# Reshaping a minibinder against a hemerythrin domain protein

The starting design is a 72-residue minibinder modelled against the hemerythrin HHE cation binding domain-containing protein of Heliophilum fasciatum.

Target sequence: MEAIRKKKNSTSSIAIINSFSNIHDLNRETNNDKIIQVTLEFQNSLKVITTKIESLINECIQGYKNTGDARFLANELHELINKHKKKTEEIVDLYYDKIISLGEEFPEEQSVILFMADMANSLLNEHLNEMSEIIKAIVDGRVNEEEKNISVFFDNLIRKVSFLFKNIFK

Starting design: MSEKAIIRRVRQLLIQAFMQADLQDPNLDEILRERGEEILNQPGFDLSDEIKQEILEEYLSSAEEVTSEFDQ

Structure prediction before any mutation:
Amino acid sequence: MEAIRKKKNSTSSIAIINSFSNIHDLNRETNNDKIIQVTLEFQNSLKVITTKIESLINECIQGYKNTGDARFLANELHELINKHKKKTEEIVDLYYDKIISLGEEFPEEQSVILFMADMANSLLNEHLNEMSEIIKAIVDGRVNEEEKNISVFFDNLIRKVSFLFKNIFK
Amino acid sequence: MSEKAIIRRVRQLLIQAFMQADLQDPNLDEILRERGEEILNQPGFDLSDEIKQEILEEYLSSAEEVTSEFDQ
């Protein structure tokens, strides 16, 4: 009731941002257009395969709800996960190779390049581990609970990639 | 290490901390703040308290934007 408007705070935020402008400039990691382009391609490739796998898992779960065939569900989910794992590894490997090769062209960017390559590998490992746990839970009979978590799970991958992009390339 | 290099390294550590966080944790905001303060207070990061606070609040604001952006 007493909170008036964030629009006023938005105007105040501009004034605060101006007073800290030198710190924001110091916080940028790179403006290199080729590094930005390669990282955008990585982000977009991940969005495509995560949208696809989420749709396929949901279709698989709906098929289970129609038939009650838990063995078919388990087999289909394991095949979907193996395909997705391979595709995700291919996307991360391609990104890694491209960004590392940019370090040869732009030696001054080597520090940010190595950091981004490390973050991409860390993202891959965490994503695959969490996905395996979700699928295991579904196979163990917790379908209804985990169905709600599937879109949040894939959204969290994209959130982390967006956060990385936002804080490296501002 | 120059101040610019320290800030760059601190921001990298903060990004890494966000990447490792469980974004479904109901205490996410507290976890991110506590880890961010821990990182900023590591030995060797010779930054003023004002700069540390600005870096922390920018980090937390950026994290809030990303997590709230996918609500709905």

The binder presents helices 1 and 3 and a loop to the target. On helix 1, I15, F18 and M19 cover a patch that includes target F115, L123, K160 and F163, while R8 forms a salt bridge with target E29. In the loop, L23 rests against target N156, R159 and K160. Helix 3 brings Y59 and V66 to target F163, and F70 to target I158 and R159.

All structures and outcomes here come from computation, not from experiment. Each mutant is built on the working design, meaning the best one so far, and compared with it.

## L23Q

Q: Would L23Q be a gain or a loss for binding?

A: A large predicted loss. Leucine in this loop lies against target N156, R159 and K160, but with glutamine the binder cannot be placed reliably. Arginine and lysine have long hydrocarbon stems beneath their charges, and these probably suit leucine better than a polar amide.

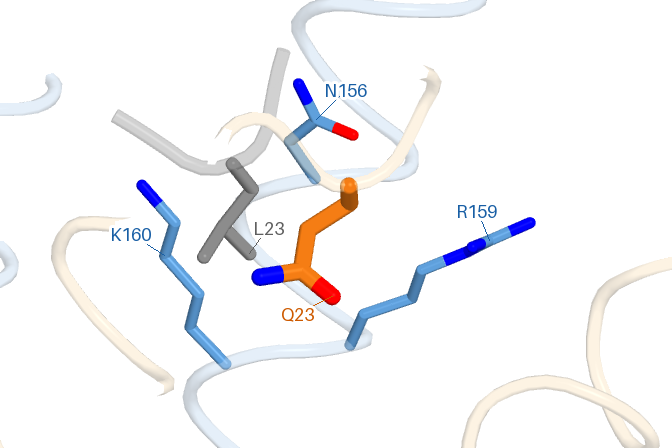
L23Q, with the old side chain in gray, the new one in orange, and target N156, R159 and K160 in blue. The close-ups each come from a single predicted structure, whose polar contacts are dashed; the discussion ignores those that don't recur across predictions.

## E54K/Y59W

Q: How does E54K/Y59W bind compared with the working design?

A: More weakly, in the prediction. On helix 3, E54 lies against target F20 and I23, whereas lysine only grazes the latter. Tryptophan at 59 keeps tyrosine's contact with target F163. Farther along, binder F70 loses its contact with target I158 and its backbone hydrogen bond to target R159. Either substitution could be responsible.

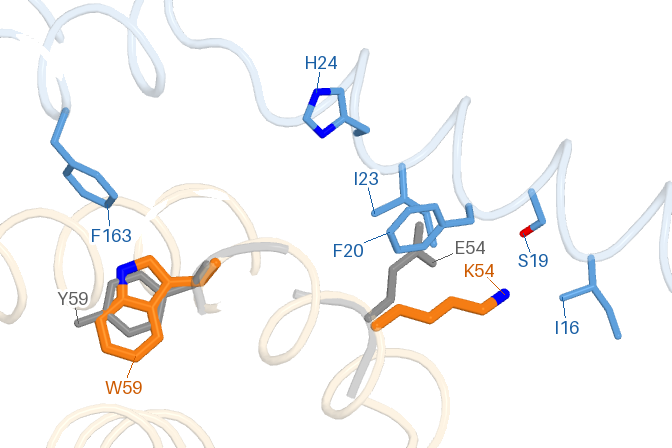
E54K/Y59W, with target residues including F20, I23 and F163.

## F18L/Y59H/F70Y

Q: What is F18L/Y59H/F70Y likely to do to binding?

A: It is predicted to diminish it sharply, and no dependable complex emerges. Beforehand, F18 and Y59 both touch target F163, and F70 meets target I158 and R159. Removing one aromatic ring and making the others more polar may weaken that packing, though the effects cannot be separated.

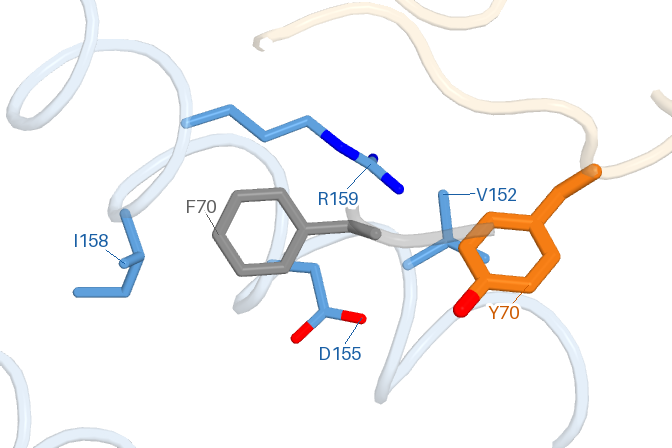
F70Y overlaid on the earlier pose, near target V152, D155, I158 and R159.

## F18Y/M19L

Q: Would F18Y/M19L be a gain or a loss?

A: A predicted gain, and this mutant becomes the working design. On helix 1, tyrosine retains phenylalanine's contacts with target K160 and F163. Leucine keeps methionine's contacts with target L123 and K160 and adds target M119, perhaps fitting this nonpolar patch more closely.

Elsewhere, binder Q24 and T67 gain hydrogen bonds to target N156 and R159 respectively, while F70 gives up its backbone bond to target R159. The credit belongs to the pair.

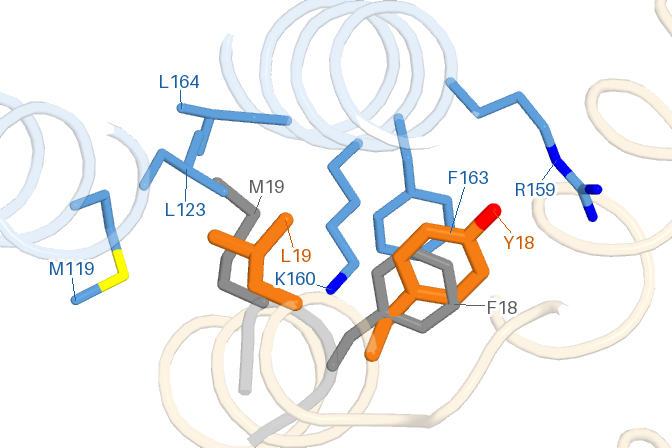
F18Y/M19L, with target residues including M119, L123, K160 and F163.

## I7Q/S62T

Q: How does I7Q/S62T compare with the working design?

A: It is predicted to bind more weakly. I7 on helix 1 touches target N27, but glutamine finds no lasting partner. On helix 3, threonine keeps serine's contact with target F163 and adds target K166, yet drops the hydrogen bond to target N167. The binder moves, gaining a salt bridge from E58 to target K170 and losing the one from R8 to target E29.

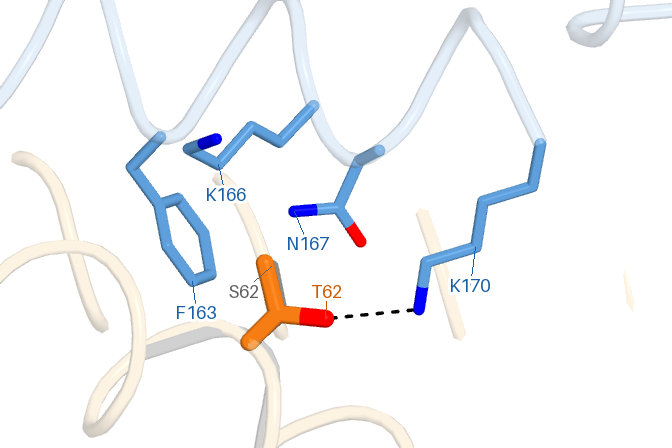
S62T near target F163, K166, N167 and K170, with the old binder overlaid on the new pose.

## I15M/Q16D/L19F

Q: What is I15M/Q16D/L19F likely to do to binding?

A: It is expected to enhance it, and all three helix 1 substitutions are carried forward. Methionine at 15 keeps target F163 and L164, leaves F115 and N167, and reaches I16. Phenylalanine at 19 holds on to target K160 while trading M119 and L123 for I14, I16 and L164. Aspartate at 16 gives up glutamine's contact with target M119.

The binder resettles, and its R8 leaves target E29 for a hydrogen bond to target N22 and a salt bridge with target D25. The longer nonpolar side chains may favor this placement by reaching the target's loop isoleucines.

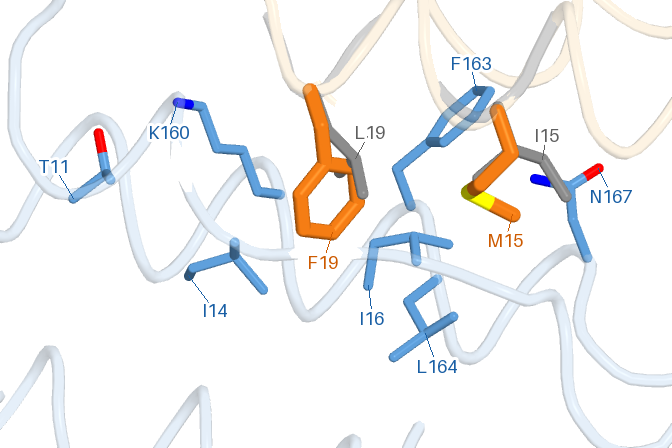
I15M and L19F near target I14, I16, K160, F163 and L164, with the old binder overlaid on the new pose.

## Q20A/L23T

Q: Would Q20A/L23T help or hurt binding?

A: It is predicted to hurt a great deal. Q20 on helix 1 only brushes target S12, and alanine has no regular partner. In the loop, threonine stays against target R159 and K160 and even adds hydrogen bonds to target N156 and R159. However, the binder shifts and R8 loses its bond to target N22. Together with L23Q, this suggests that polar groups are a poor replacement for leucine's bulk.

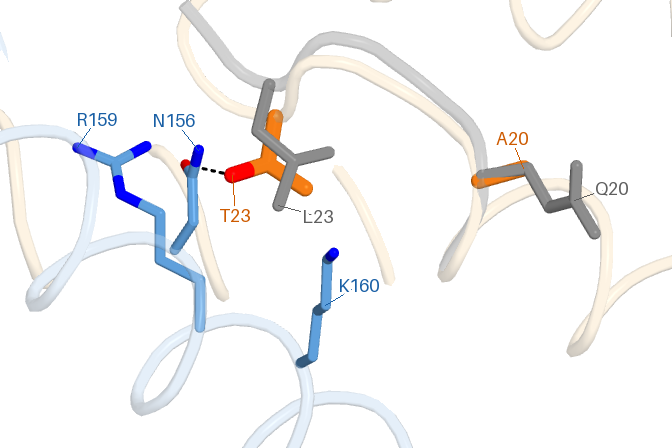
Q20A/L23T with target N156, R159 and K160, the old binder overlaid on the new pose.

## Y59I/Q72F

Q: How does Y59I/Q72F bind relative to the working design?

A: Far more weakly, as modelled. Isoleucine still meets target F163, and phenylalanine at the binder's end leans on target K65, which glutamine hardly reached. The visible losses lie elsewhere: binder Q24 and E69 lose hydrogen bonds to target D155 and Q62 respectively, and E58 leaves target K170. Contacts at the substituted positions do not explain the drop.

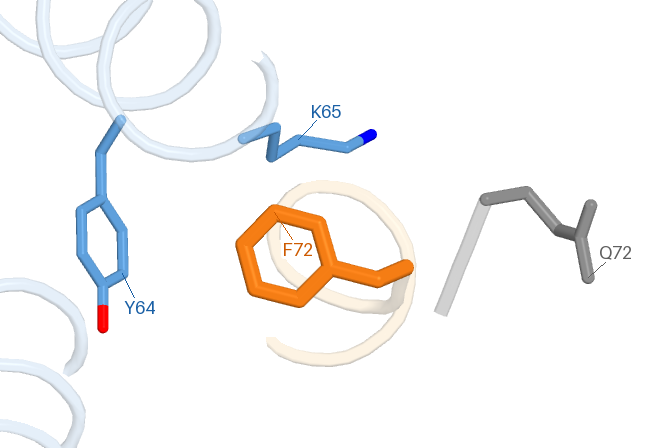
Q72F beside target Y64 and K65, with the old binder overlaid on the new pose.

## Q20F/E58Q/E69L

Q: What should Q20F/E58Q/E69L do to binding?

A: The prediction is a steep decline. E69 on helix 3 forms a salt bridge with target K166, a hydrogen bond to target S162 and backbone bonds to target Q62 and K65. Leucine, which has no charge or polar tip, keeps none of these. Q58 loses glutamate's contact with target K170, F20 finds no stable partner, and the binder moves. Losing the E69 network is a plausible cause, though it is not isolated.

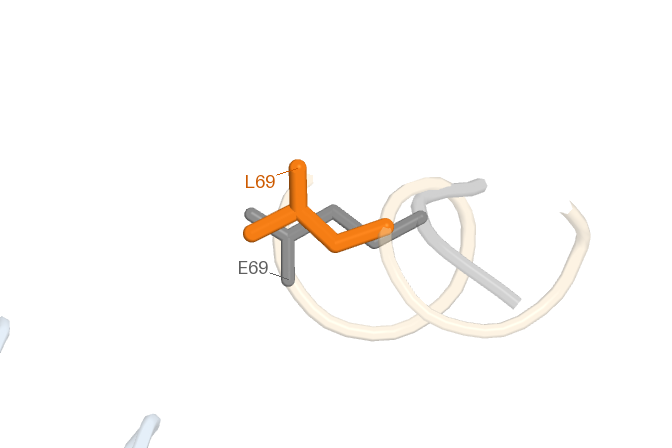
E69L, with the old binder overlaid on the new pose and no target residue close enough to draw.

## E69A/F70I

Q: Would E69A/F70I be a gain or a loss?

A: A large computed loss. Alanine cannot reproduce glutamate's polar links to target S162 and K166. Isoleucine at 70 retains target I158 and R159 but misses I61 and D155, which the ring also covered. The binder shifts and R8 loses its bonds to target N22 and D25, suggesting that this end of helix 3 helps position the whole design.

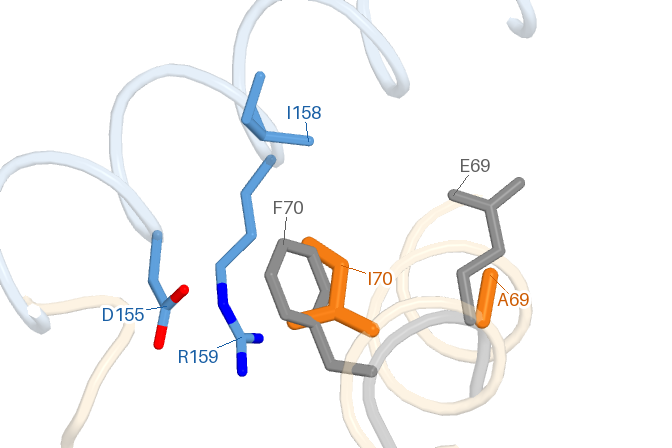
E69A/F70I near target D155, I158 and R159, with the old binder overlaid on the new pose.

## R11N

Q: How does R11N bind compared with the working design?

A: It is predicted to bind more tightly, and it is carried forward. Both arginine and asparagine at this helix 1 position touch target K170, so removing a positive charge beside that lysine probably eases repulsion. Binder K4 also stops crowding the like-charged target R28, although E58 loses touch with target K170.

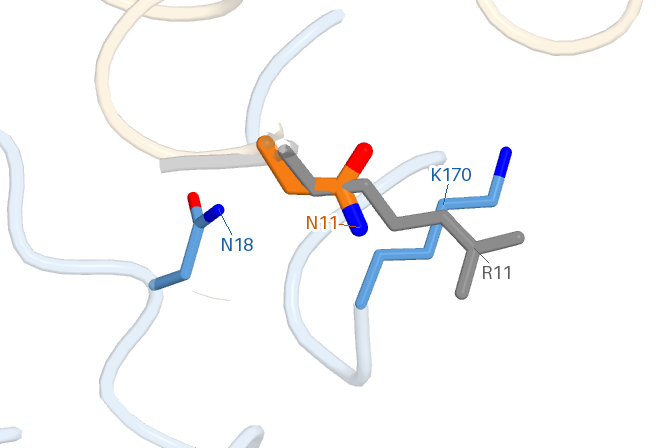
R11N beside target N18 and K170.

## K4H/Y18E/F70H

Q: What is K4H/Y18E/F70H likely to do to binding?

A: It is expected to diminish it greatly, leaving no trustworthy placement. K4 has no regular target partner, but Y18 covers target K160 and F163, and F70 sits among target I61, D155, I158 and R159. Putting charged or polar groups at those two packing sites is the likelier problem.

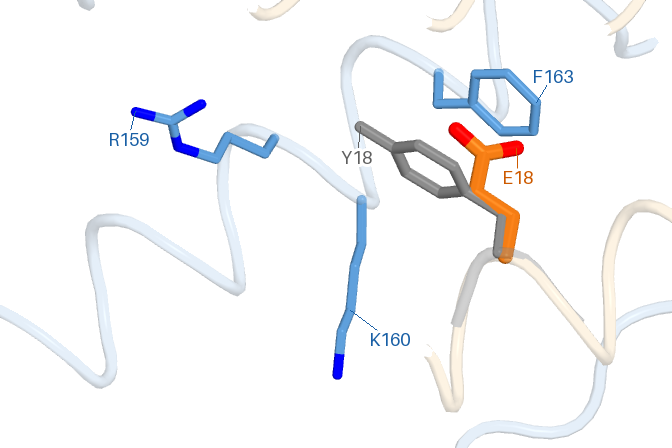
Y18E overlaid on the earlier pose, near target R159, K160 and F163.

## F70E/Q72H

Q: Would F70E/Q72H be a gain or a loss?

A: A large predicted loss, with the binder's position left uncertain. The terminal Q72 only skims target K65, so suspicion falls on position 70. Glutamate there would remove a ring from target I61 and I158 and bring negative charge near target D155, a cost that nearby target R159 apparently cannot offset.

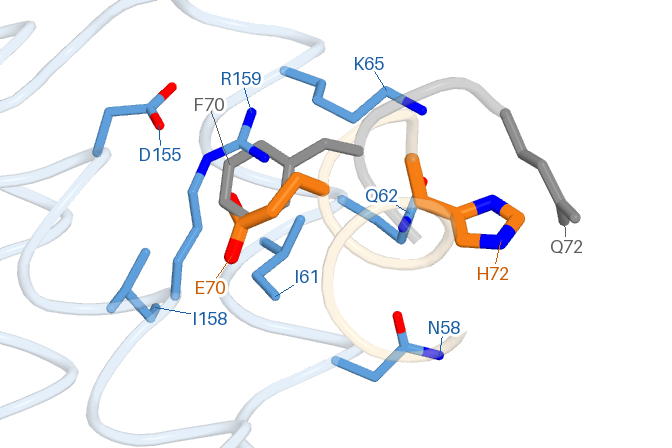
F70E/Q72H overlaid on the earlier pose, with target residues including I61, K65, D155, I158 and R159.

## M15L/Q72L

Q: How does M15L/Q72L compare with the working design?

A: Its modelled binding is much weaker. Leucine at 15 keeps target F163 and L164 but exchanges I16 and N167 for F115, while L72 loses the faint contact with target K65. The binder slides, bringing F19 onto target M119 and L123 and pulling R8 off target S21 and N22. Methionine's longer, unbranched chain may suit the placement near target I16 better than leucine or isoleucine does.

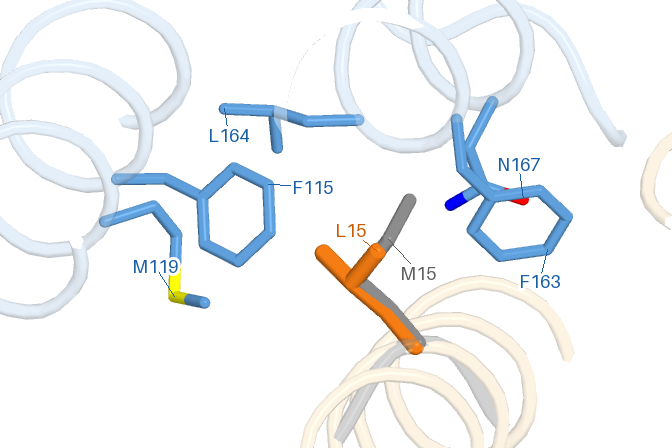
M15L near target F115, M119, F163, L164 and N167, with the old binder overlaid on the new pose.

## Y18W/F19T/L23V

Q: What should Y18W/F19T/L23V do to binding?

A: It is predicted to weaken it severely, and no convincing complex forms. Y18, F19 and L23 all surround target K160, with F19 also reaching target I14 and I16. Enlarging one side chain while shortening the others probably spoils this close fit.

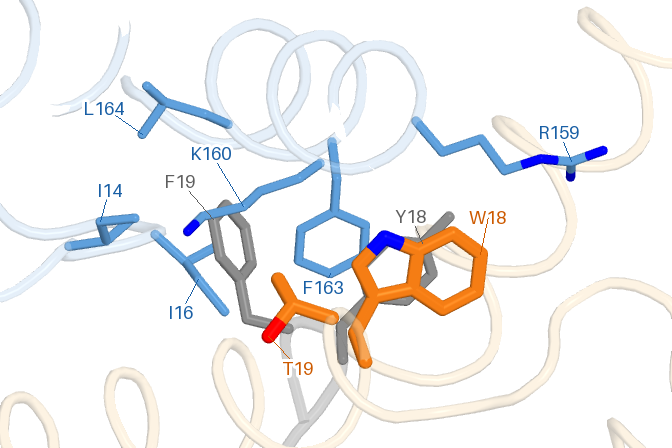
Y18W and F19T, with target residues including I14, I16, K160 and F163.

## Q24S/Y59F/E69D

Q: Would Q24S/Y59F/E69D help or hurt binding?

A: It hurts predicted binding badly. Serine in the loop loses glutamine's hydrogen bonds to target D155 and N156. Aspartate at 69 preserves the salt bridge with target K166 but none of glutamate's contacts with target N58, I61, Q62 and S162. F59 still meets target F163. New bonds from binder L23 and T67 to target R159 do not compensate, which suggests that polar side chains need sufficient length here.

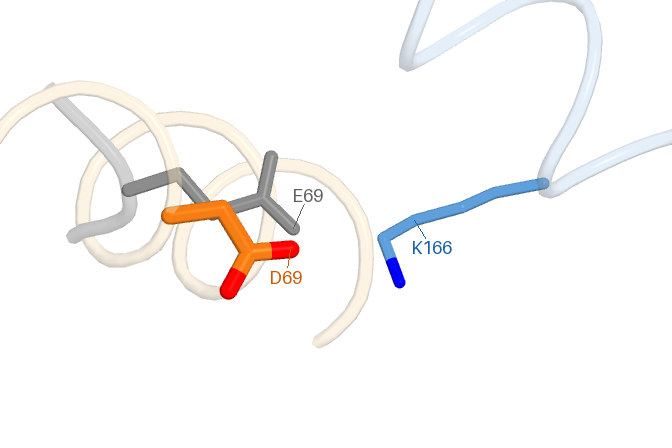
E69D beside target K166, with the old binder overlaid on the new pose.

## K4S/M15W/Y18L

Q: How does K4S/M15W/Y18L bind relative to the working design?

A: Far more weakly by prediction, with no reliable bound arrangement. K4 has no regular contact to lose. M15 fits among target I16, F163, L164 and N167, where tryptophan may be too bulky, and Y18L removes the ring lying against target K160 and F163. Either or both could matter.

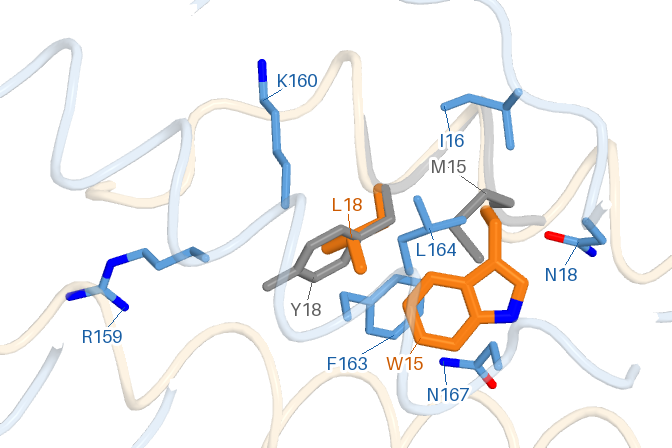
M15W and Y18L overlaid on the earlier pose, with target residues including I16, K160, F163 and L164.

## K4E/Q24L

Q: What is K4E/Q24L likely to do to binding?

A: It is expected to diminish it sharply, and the binder cannot be placed with any certainty. Leucine's side chain cannot make Q24's hydrogen bonds to target D155 and N156. That fits the earlier mutant containing Q24S, although the charge reversal at binder position 4 may also contribute.

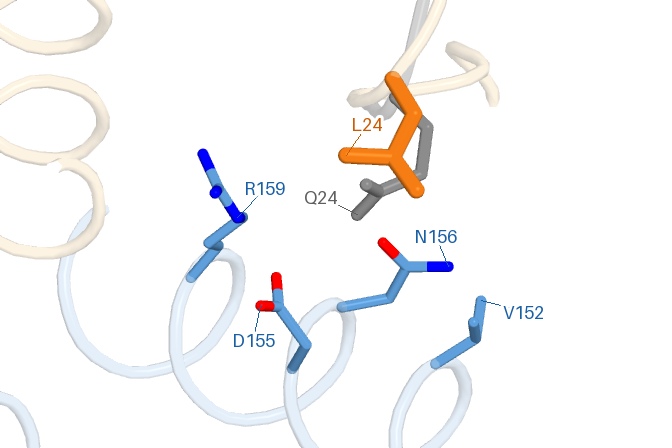
Q24L overlaid on the earlier pose, near target V152, D155, N156 and R159.

## The resulting design

The best design overall carries R11N/I15M/Q16D/F18Y/M19F, with position 19 passing through leucine along the way. It is predicted to bind far better than the starting design, and its interface is modelled with confidence.

Final sequence: MSEKAIIRRVNQLLMDAYFQADLQDPNLDEILRERGEEILNQPGFDLSDEIKQEILEEYLSSAEEVTSEFDQ

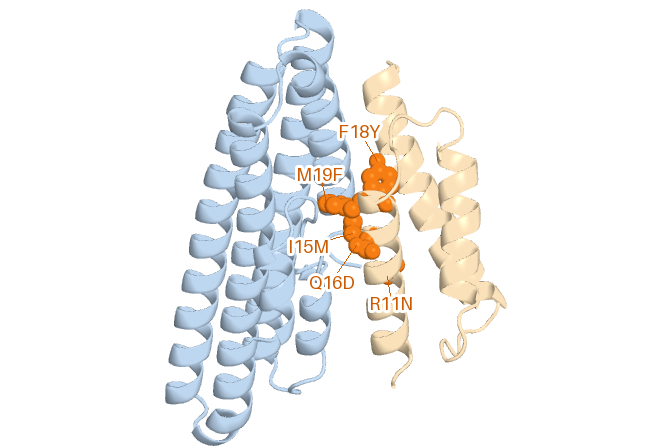
The final complex, with the target in pale blue, the binder in pale orange and side chains that differ from the start as orange spheres.

## What this target wants from a binder

The predictions favor a largely nonpolar core around target F163 and the stems of target R159 and K160. On the binder, that means flexible methionine at 15, tyrosine or phenylalanine at 18, phenylalanine at 19 reaching target I14 and I16, and leucine at 23. Helix 3 adds Y59 and V66 against target F163, and F70 against target I61 and I158.

Around this core, they favor polar side chains that reach their partners: R8 to target N22 and D25, Q24 to target D155 and N156, S62 to target N167, and E65 and E69 to target K166. Beside target K170, neutral asparagine is preferred to arginine at binder position 11.

They disfavor polar replacements at 23 or 70, loss of the ring at 18, and shorter or nonpolar side chains at 24 or 69. Only L23Q and R11N are tested alone, so the other preferences are inferred from contacts and combined substitutions.